Student: The target is Immunity protein 50, from Bacteroidota: MKAIKSIEKIKDIYSAWKPSDMAFIKAVEWSINNLVIIFYCQVRNCVVEWPDMSKDFFEISITFKNVANLKLDINGIGLHQISGFDILDISDDGLERFNFQIEDYENDSVNFICQEIEVNEVSNSLKIKVG

The starting minibinder is: VDLDDDELLFILNLSEFGITLSPDGSTLTIDMSELAPDTAITITQIGDGDNPRFEITDRRNRRRLRFRRRRRR

Backbone model:
């Protein structure tokens, strides 16, 4: 797999973290060629029923560089939940300048390709939308 | 990003749903915590990296919100 820049910012704190632990999209910011997504994450093996809104989440901010073919489905019933988030290495597929495909294979709510992925920061634990 | 008046007005109307465009038109921001509960929108990137365009489709009302009148230079 092509290397995700600064992945240790996540893995050093949450060693069991996988892309499928991205539970919600908190915010999206994109400019001409770059996309920043802030996710709410919760590691699946730490809860009985994922996601568990009664327990803490953490935020991960990621920059995706040189994004193409972006499709984003947004639904306003609560936070934008993603259930099958995955990052695929496509560097061997013959596409010039594109190394990663980002998808939500359960709901197809987010899809794009990009050249480079960099983890910006990982937040403290927090609860979201707990009444 | 160079937007005409109709595209700018459309983007400003979307700000009530947590979708904003930066003052210089270069950055589109979506804050999911500010979305109206009945929001159902698809955003699609159209065109290549030299001339990207965005199409926003309101899926609940089956209306297409347009800012596709971007002119090439």
């Amino acid at each position: 797999m092509k290397a995700i820049k600064s992945i240790e910012k996540i893995k050093d704190i949450y060693s069991a973290w996988k892309p499928s632990d991205m539970a919600f999209i908190k915010a999206v910011e994109w400019s001409i060629n770059n996309l920043v997504i802030i996710f709410y994450c919760q590691v699946r093996n730490c809860v009985v029923e994922w996601p568990d809104m009664s327990k803490d989440f953490f935020e991960i901010s990621i920059t995706f560089k040189n994004v193409a073919n972006l499709k984003l489905d947004i639904n306003g019933i609560g936070l934008h939940q993603i259930s099958g988030f995955d990052i695929l290495d496509i560097s061997d597929d013959g596409l010039e300048r594109f190394n990663f495909q980002i998808e939500d294979y359960e709901n197809d709510s987010v899809n794009f390709i990009c050249q480079e992925i960099e983890v910006n920061e990982v937040s403290n634990s927090l609860k979201i939308k707990v009444g | 990003v160079d937007l005409d008046d109709d595209e700018l007005l459309f983007i400003l109307n979307l700000s009530e749903f947590g979708i904003t465009l930066s003052p210089d038109g270069s950055t589109l921001t979506i804050d999911m915590s500010e979305l109206a509960p009945d929001t159902a929108i698809t955003i699609t990137q159209i065109g290549d990296g030299d001339n990207p365009r965005f199409e926003i489709t309101d899926r609940r009302n089956r209306r297409r919100l347009r800012f596709r009148r971007r002119r090439r230079r």

Tutor: All the structures and binding effects we discuss are computed predictions rather than measurements.

Student: The first trial is T39S+P52L+R71P. Binder T39 makes a backbone hydrogen bond with target G76, loop residue P52 grazes target I32, and R71 has no lasting contact. Do these swaps weaken binding?

Tutor: Yes, predicted binding is weaker, so the starting design stays. No reliable bound arrangement emerges. Moving prolines changes how loops can bend, which may matter, but no single swap can be blamed.

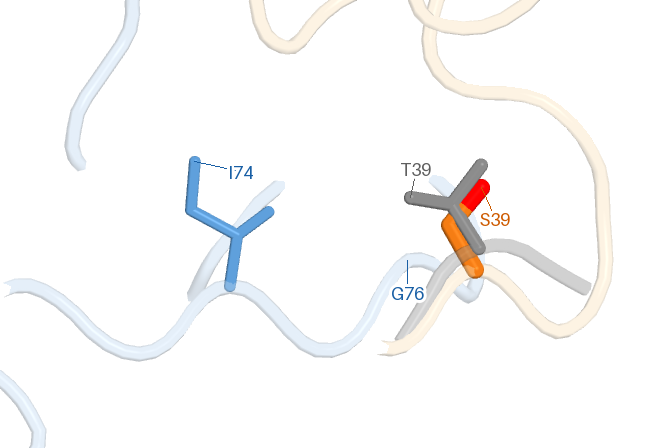
T39S beside target I74 and G76, with the old side chain gray, the new one orange and target residues blue. Dashes in these pictures mark polar contacts in a single prediction; the text counts only contacts that most of the models share.

Student: Next is I30L+T44V+R69L. In the binder's second strand, I30 pairs backbones with target V28 and rests against target I74. T44 brushes target L70 and K71, while loop residue R69 is free. Is this variant a poorer binder?

Tutor: No, it is predicted to bind better and becomes the best design so far. L30 adds side-chain contact with target V28, and L69 settles against target W30 and S31. Binder R71 now meets target I32, while V44 stays peripheral. Extra hydrophobic coverage plausibly helps, though the credit is shared.

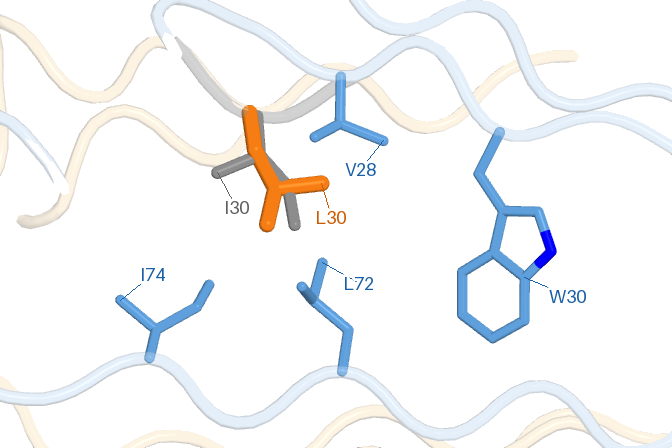
I30L among target V28, W30, L72 and I74.

Student: What is the expected outcome of T27N+R59V+L69F? All are loop positions: T27 touches target E29, R59 has a salt bridge to target D73 and a hydrogen bond to target N75, and L69 covers target W30 and S31.

Tutor: Probably diminished binding, so we drop them. F69 extends to target I32, but N27 only skims the surface and V59 loses both polar links. Valine can replace neither arginine's charge nor its hydrogen bonding, which may outweigh the larger ring.

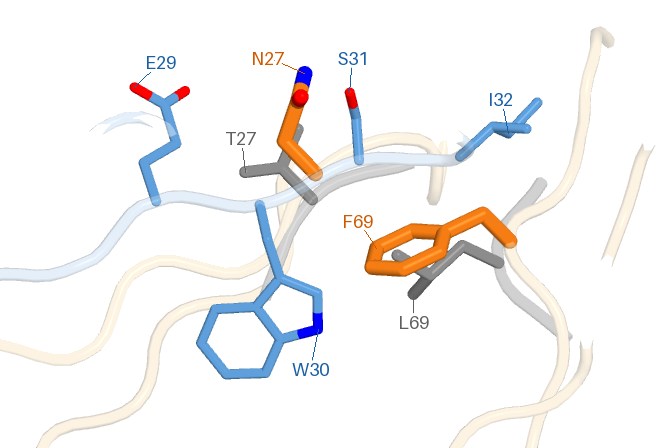
L69F and T27N near target E29, W30, S31 and I32.

Student: Binder P37 sits in a loop, just brushing target G76 and I77. In what direction, if any, would P37V move binding?

Tutor: It stays about put in the prediction, and we keep proline. Valine touches the same residues just as lightly, suggesting that this edge position has little need for proline's rigidity.

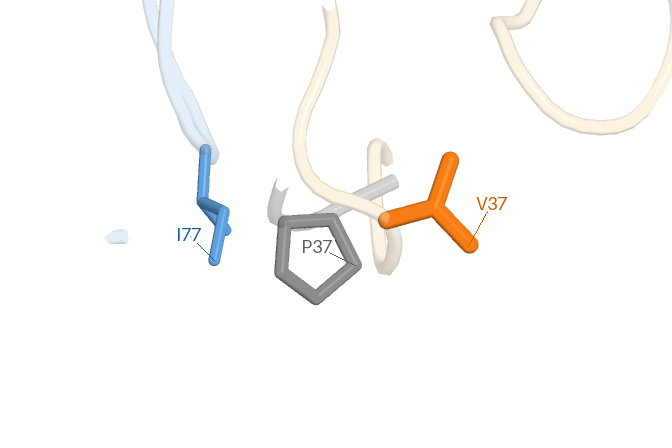
P37V beside target I77.

Student: Now L35V+G49E+F54E. In the binder's loops, L35 grazes target I74 and G78, and G49 grazes target N33. F54, in the fourth strand, leans on target W30. Does this make a weaker binder?

Tutor: Yes, weaker as modelled, and it is set aside. V35 stays marginal, E49 reaches target F98, and E54 still lies against target W30. A carboxylate is probably a poor substitute for phenylalanine beside that ring, and losing glycine may also strain the loop.

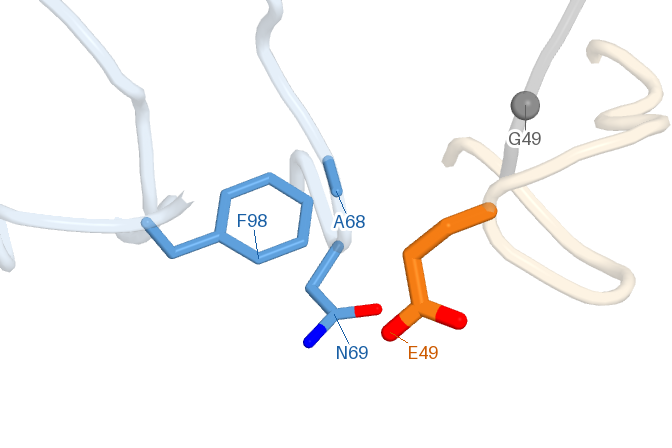
G49E near target A68, N69 and F98, with the old binder laid onto the new pose.

Student: In the third strand, binder I43 pairs backbones with target L72 and contacts the side chains of target W30 and L72. Is the I43V variant poorer than the best design so far?

Tutor: No, it is predicted to be about equivalent, and isoleucine stays. Valine gives up side-chain contact with L72 but retains the backbone bond and the contact with W30, which apparently suffice.

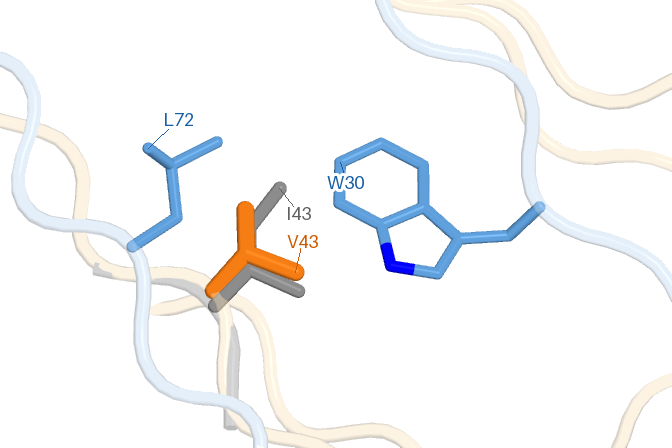
I43V beside target W30 and L72.

Student: What should we expect from L28D+T39D+A40Y? L28, in the second strand, meets target W30 through both backbone and side chain. T39 bonds to the backbone of target G76, and A40 brushes target I74 and N75.

Tutor: Probably greatly diminished binding, so all are discarded. The model finds no dependable way to dock the variant. Aspartate favors strands poorly and is costly to bury, so putting it into both pairing strands is a likely cause, though the tyrosine could contribute.

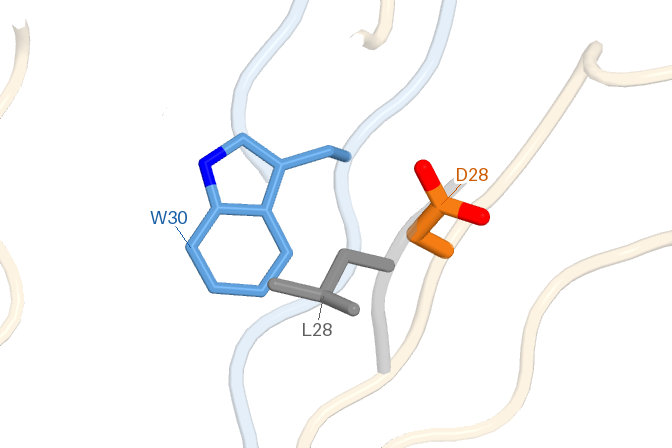
L28D next to target W30.

Student: Which way would I19M+T27E+F54Y move binding? I19, in the first strand, has no regular contact, T27 touches target E29, and F54 lies against target W30.

Tutor: Neither way appreciably, by prediction, so none is adopted. M19 stays clear of the target, and Y54 preserves the aromatic contact with W30. E27 brings a negative charge close to target E29, but any repulsion seems small or offset.

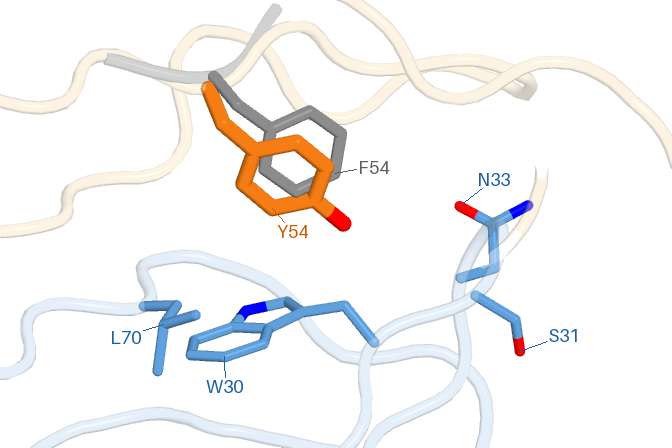
F54Y among target W30, S31, N33 and L70.

Student: Loop residue A36 only skims target G76. Does A36E weaken binding?

Tutor: No, computed binding is essentially unchanged, and alanine stays. Glutamate skims G76 too, and its charge can probably remain in water.

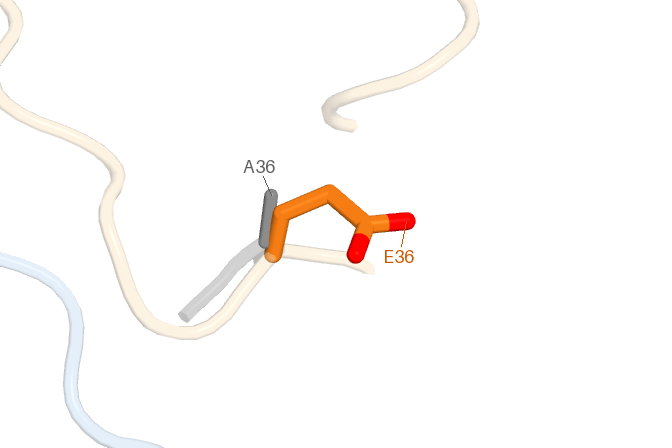
A36E, with no target residue close enough to be drawn.

Student: Next is F10T+L35V+I41A. F10, in the binder's helix, makes no lasting contact, L35 grazes target I74 and G78, and I41 pairs backbones with target I74. Is this variant a poorer binder?

Tutor: No, it is predicted to be better and becomes the best design so far. T10 stays off the interface, and A41 keeps the backbone bond. V35 and binder I43 now press against target I74, while binder M32 leaves it. Smaller side chains may let the binder settle differently around I74. L35V also appeared in a weaker variant, so the combination gets the credit.

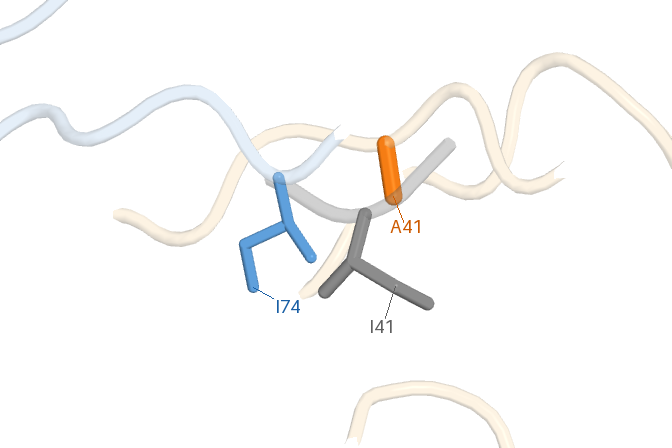
I41A beside target I74.

Student: What is the expected outcome of L28W+M32N+G49L? L28 lies against target W30. Loop residue M32 contacts target I25, K26, L72 and H80, with a backbone bond to K26. G49 has a backbone bond to target N33.

Tutor: Probably diminished binding, so we leave these behind. W28 keeps its partner. N32 retains the K26 bond and gains one to the backbone of I25, but methionine's broad packing is gone. L49 trades the N33 bond for contact with target A68 and F98. Either loss could explain the decline.

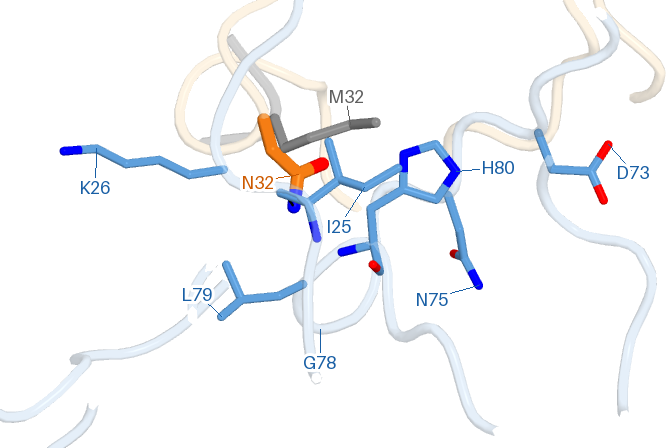
M32N amid target I25, K26, D73, N75, G78, L79 and H80.

Student: D38, at the start of the binder's third strand, lightly touches target G76. Where would D38G take binding?

Tutor: Essentially nowhere in the prediction, so it isn't adopted here. Glycine makes the same faint contact, suggesting that the aspartate side chain contributes little.

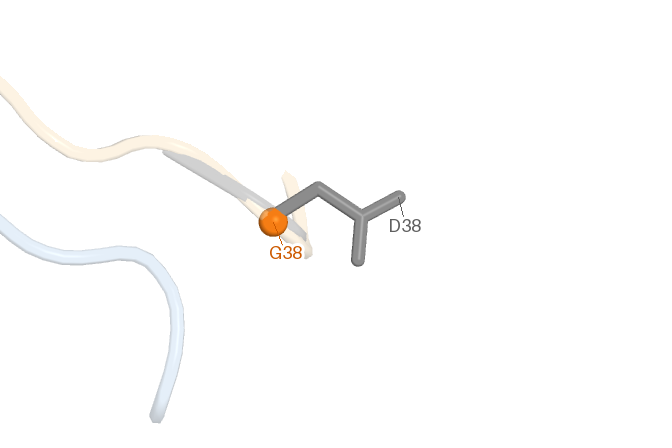
D38G, with no target residue near enough to be drawn.

Student: Now V1S+D38G+T39S. V1 is a free terminus, D38 brushes target G76, and T39 touches target I74 while bonding to the backbone of G76. Do these make a weaker binder?

Tutor: No, a stronger one by prediction, and it is now the best design so far. S1 stays free, while both G38 and S39 form backbone bonds with G76. Elsewhere, binder D48 gains a salt bridge to target R97, and binder R59 bonds to target I74 and N75. A more flexible strand end may pair more fully. D38G alone was neutral and T39S appeared in a weaker variant, so context seems to matter.

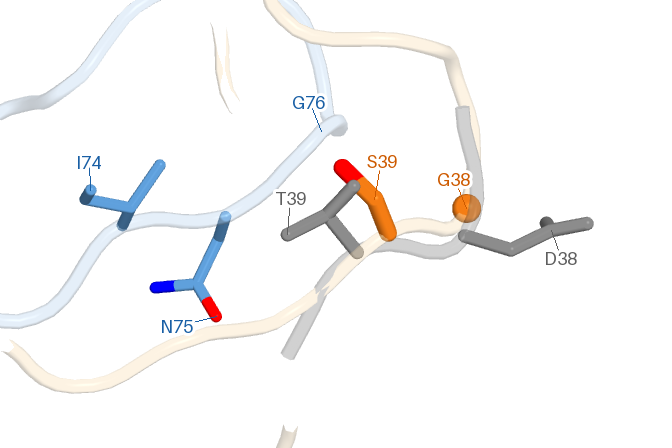
T39S and D38G alongside target I74, N75 and G76.

Student: Then comes L30K+A40L+G47A. L30 nestles among target V28, W30 and I74. A40 grazes target I74 and N75, and loop residue G47 grazes target V67 and A68. Is this variant poorer?

Tutor: Yes, far poorer as modelled, and it is dropped. K30 keeps its backbone bond and its contact with W30 but loses the packing against V28 and I74. L40 reaches N75, A47 draws away, and binder G38 loses its bond to target G76. A charge in the hydrophobic patch is the likeliest culprit, though it isn't tested alone.

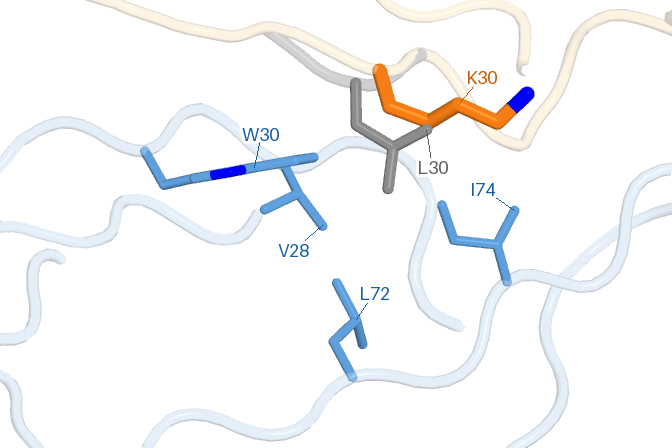
L30K among target V28, W30, L72 and I74.

Student: What do we expect from A40S, where the alanine brushes target I74 and N75?

Tutor: Probably unchanged binding, so alanine remains. Serine is similarly small and touches just as lightly. Binder R59 loses its hydrogen bonds while binder M32 and I43 regain contact with target L72, changes that may cancel.

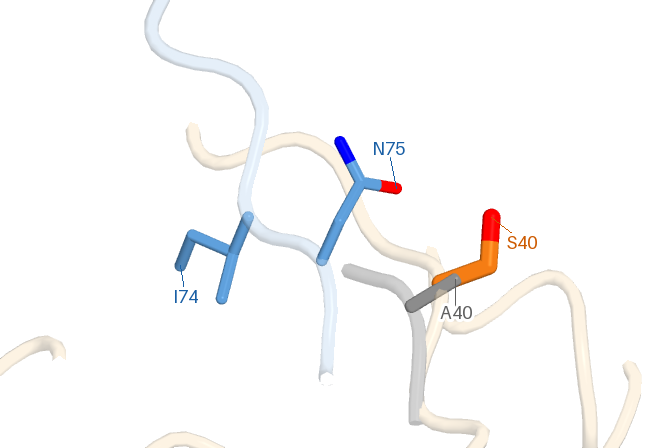
A40S near target I74 and N75.

Student: In what direction would I19M+I43G+D50E move binding? I19 now grazes target I74. I43 contacts target W30 and I74 and pairs with target L72, and loop residue D50 bonds through its backbone to target N33.

Tutor: Downward in the prediction, so they aren't kept. M19 reaches W30, but G43 retains only its backbone bond, and E50 loses the link to N33. Since valine was tolerated at 43, removing the side chain entirely may leave a cavity and loosen the strand.

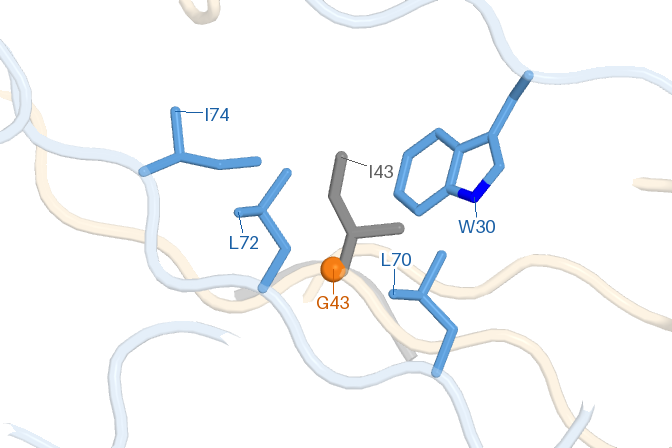
I43G among target W30, L70, L72 and I74.

Student: Does L28A+P52I+F54L weaken binding? L28 and F54 both lie against target W30, and P52 rests on target I32.

Tutor: No, predicted binding is about the same, and the best design so far stands. A28 and L54 still contact W30, and A28 keeps its backbone bond, while I52 only skims target S31, I32 and N33. Smaller nonpolar side chains appear adequate at 28 and 54.

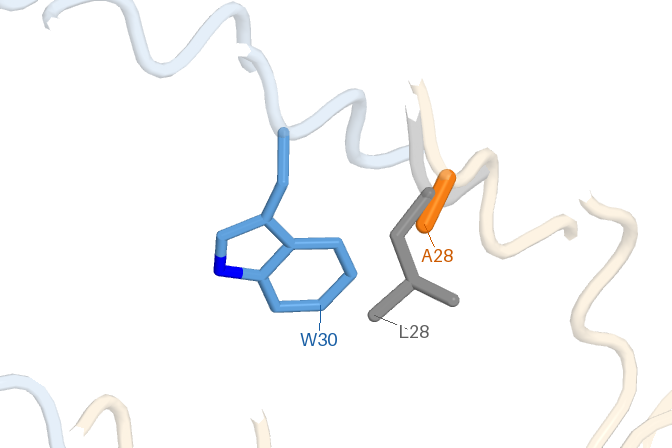
L28A beside target W30.

Student: L65, in the binder's fifth strand, has no lasting contact with the target. Is the L65Y variant a poorer binder?

Tutor: No, it is predicted to bind better, and we keep it. Tyrosine also stays off the target, so the contacts don't explain the gain. An effect on the binder's own fold is possible.

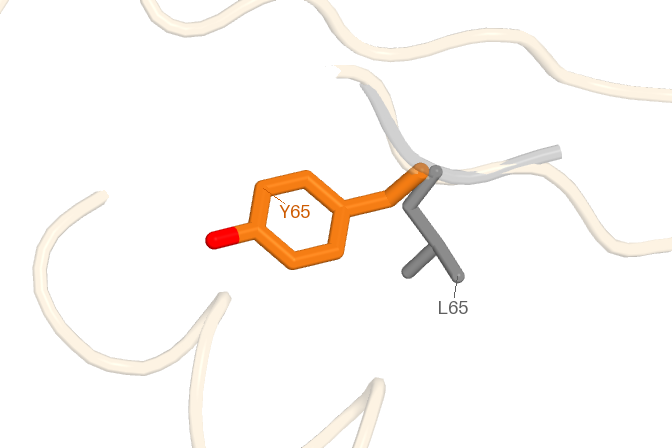
L65Y, with no target residue close enough to be drawn.

Student: Which design comes out best overall?

Tutor: That last one, which carries V1S+F10T+I30L+L35V+D38G+T39S+I41A+T44V+L65Y+R69L. It is predicted to bind far better than the start, with a confidently modelled interface: SDLDDDELLTILNLSEFGITLSPDGSTLTLDMSEVAPGSAATIVQIGDGDNPRFEITDRRNRRRYRFRLRRRR

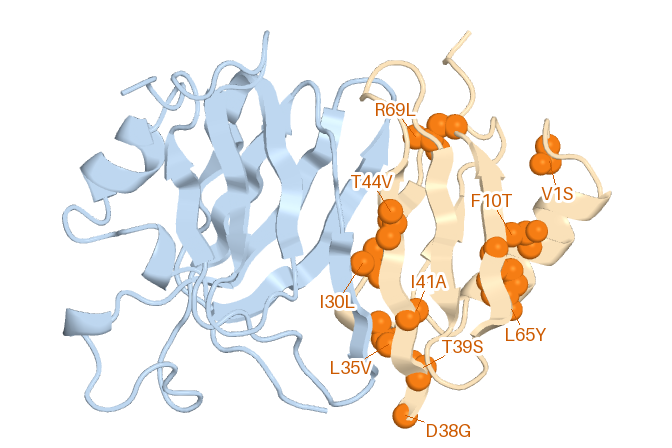
The whole final complex, with the target pale blue, the binder pale orange and side chains that differ from the start as orange spheres.

Student: So what does this target want from a binder?

Tutor: The predictions favor backbone pairing along two target strands. Binder positions 28, 30 and 32 pair with target W30, V28 and K26, while 38, 39, 41, 43 and 45 follow the stretch from target G76 to L70. Small residues at 38, 39 and 41 suit that pairing in combination.

They also favor hydrophobic cover over target V28, W30 and I74: leucine at binder positions 30 and 69, valine at 35, isoleucine or valine at 43, leucine or alanine at 28, and an aromatic residue or leucine at 54. Around this patch, they support keeping binder M32 against target I25 and H80, R59 within reach of target N75, and G49 and D50 bonding to target N33. Positions 36 and 37 look more forgiving.

The swaps to avoid are charges at 28, 30 or 54, glycine at 43, and probably bulk at 49 or loss of methionine at 32. Those warnings come from combined swaps, so each remains an inference from the predictions.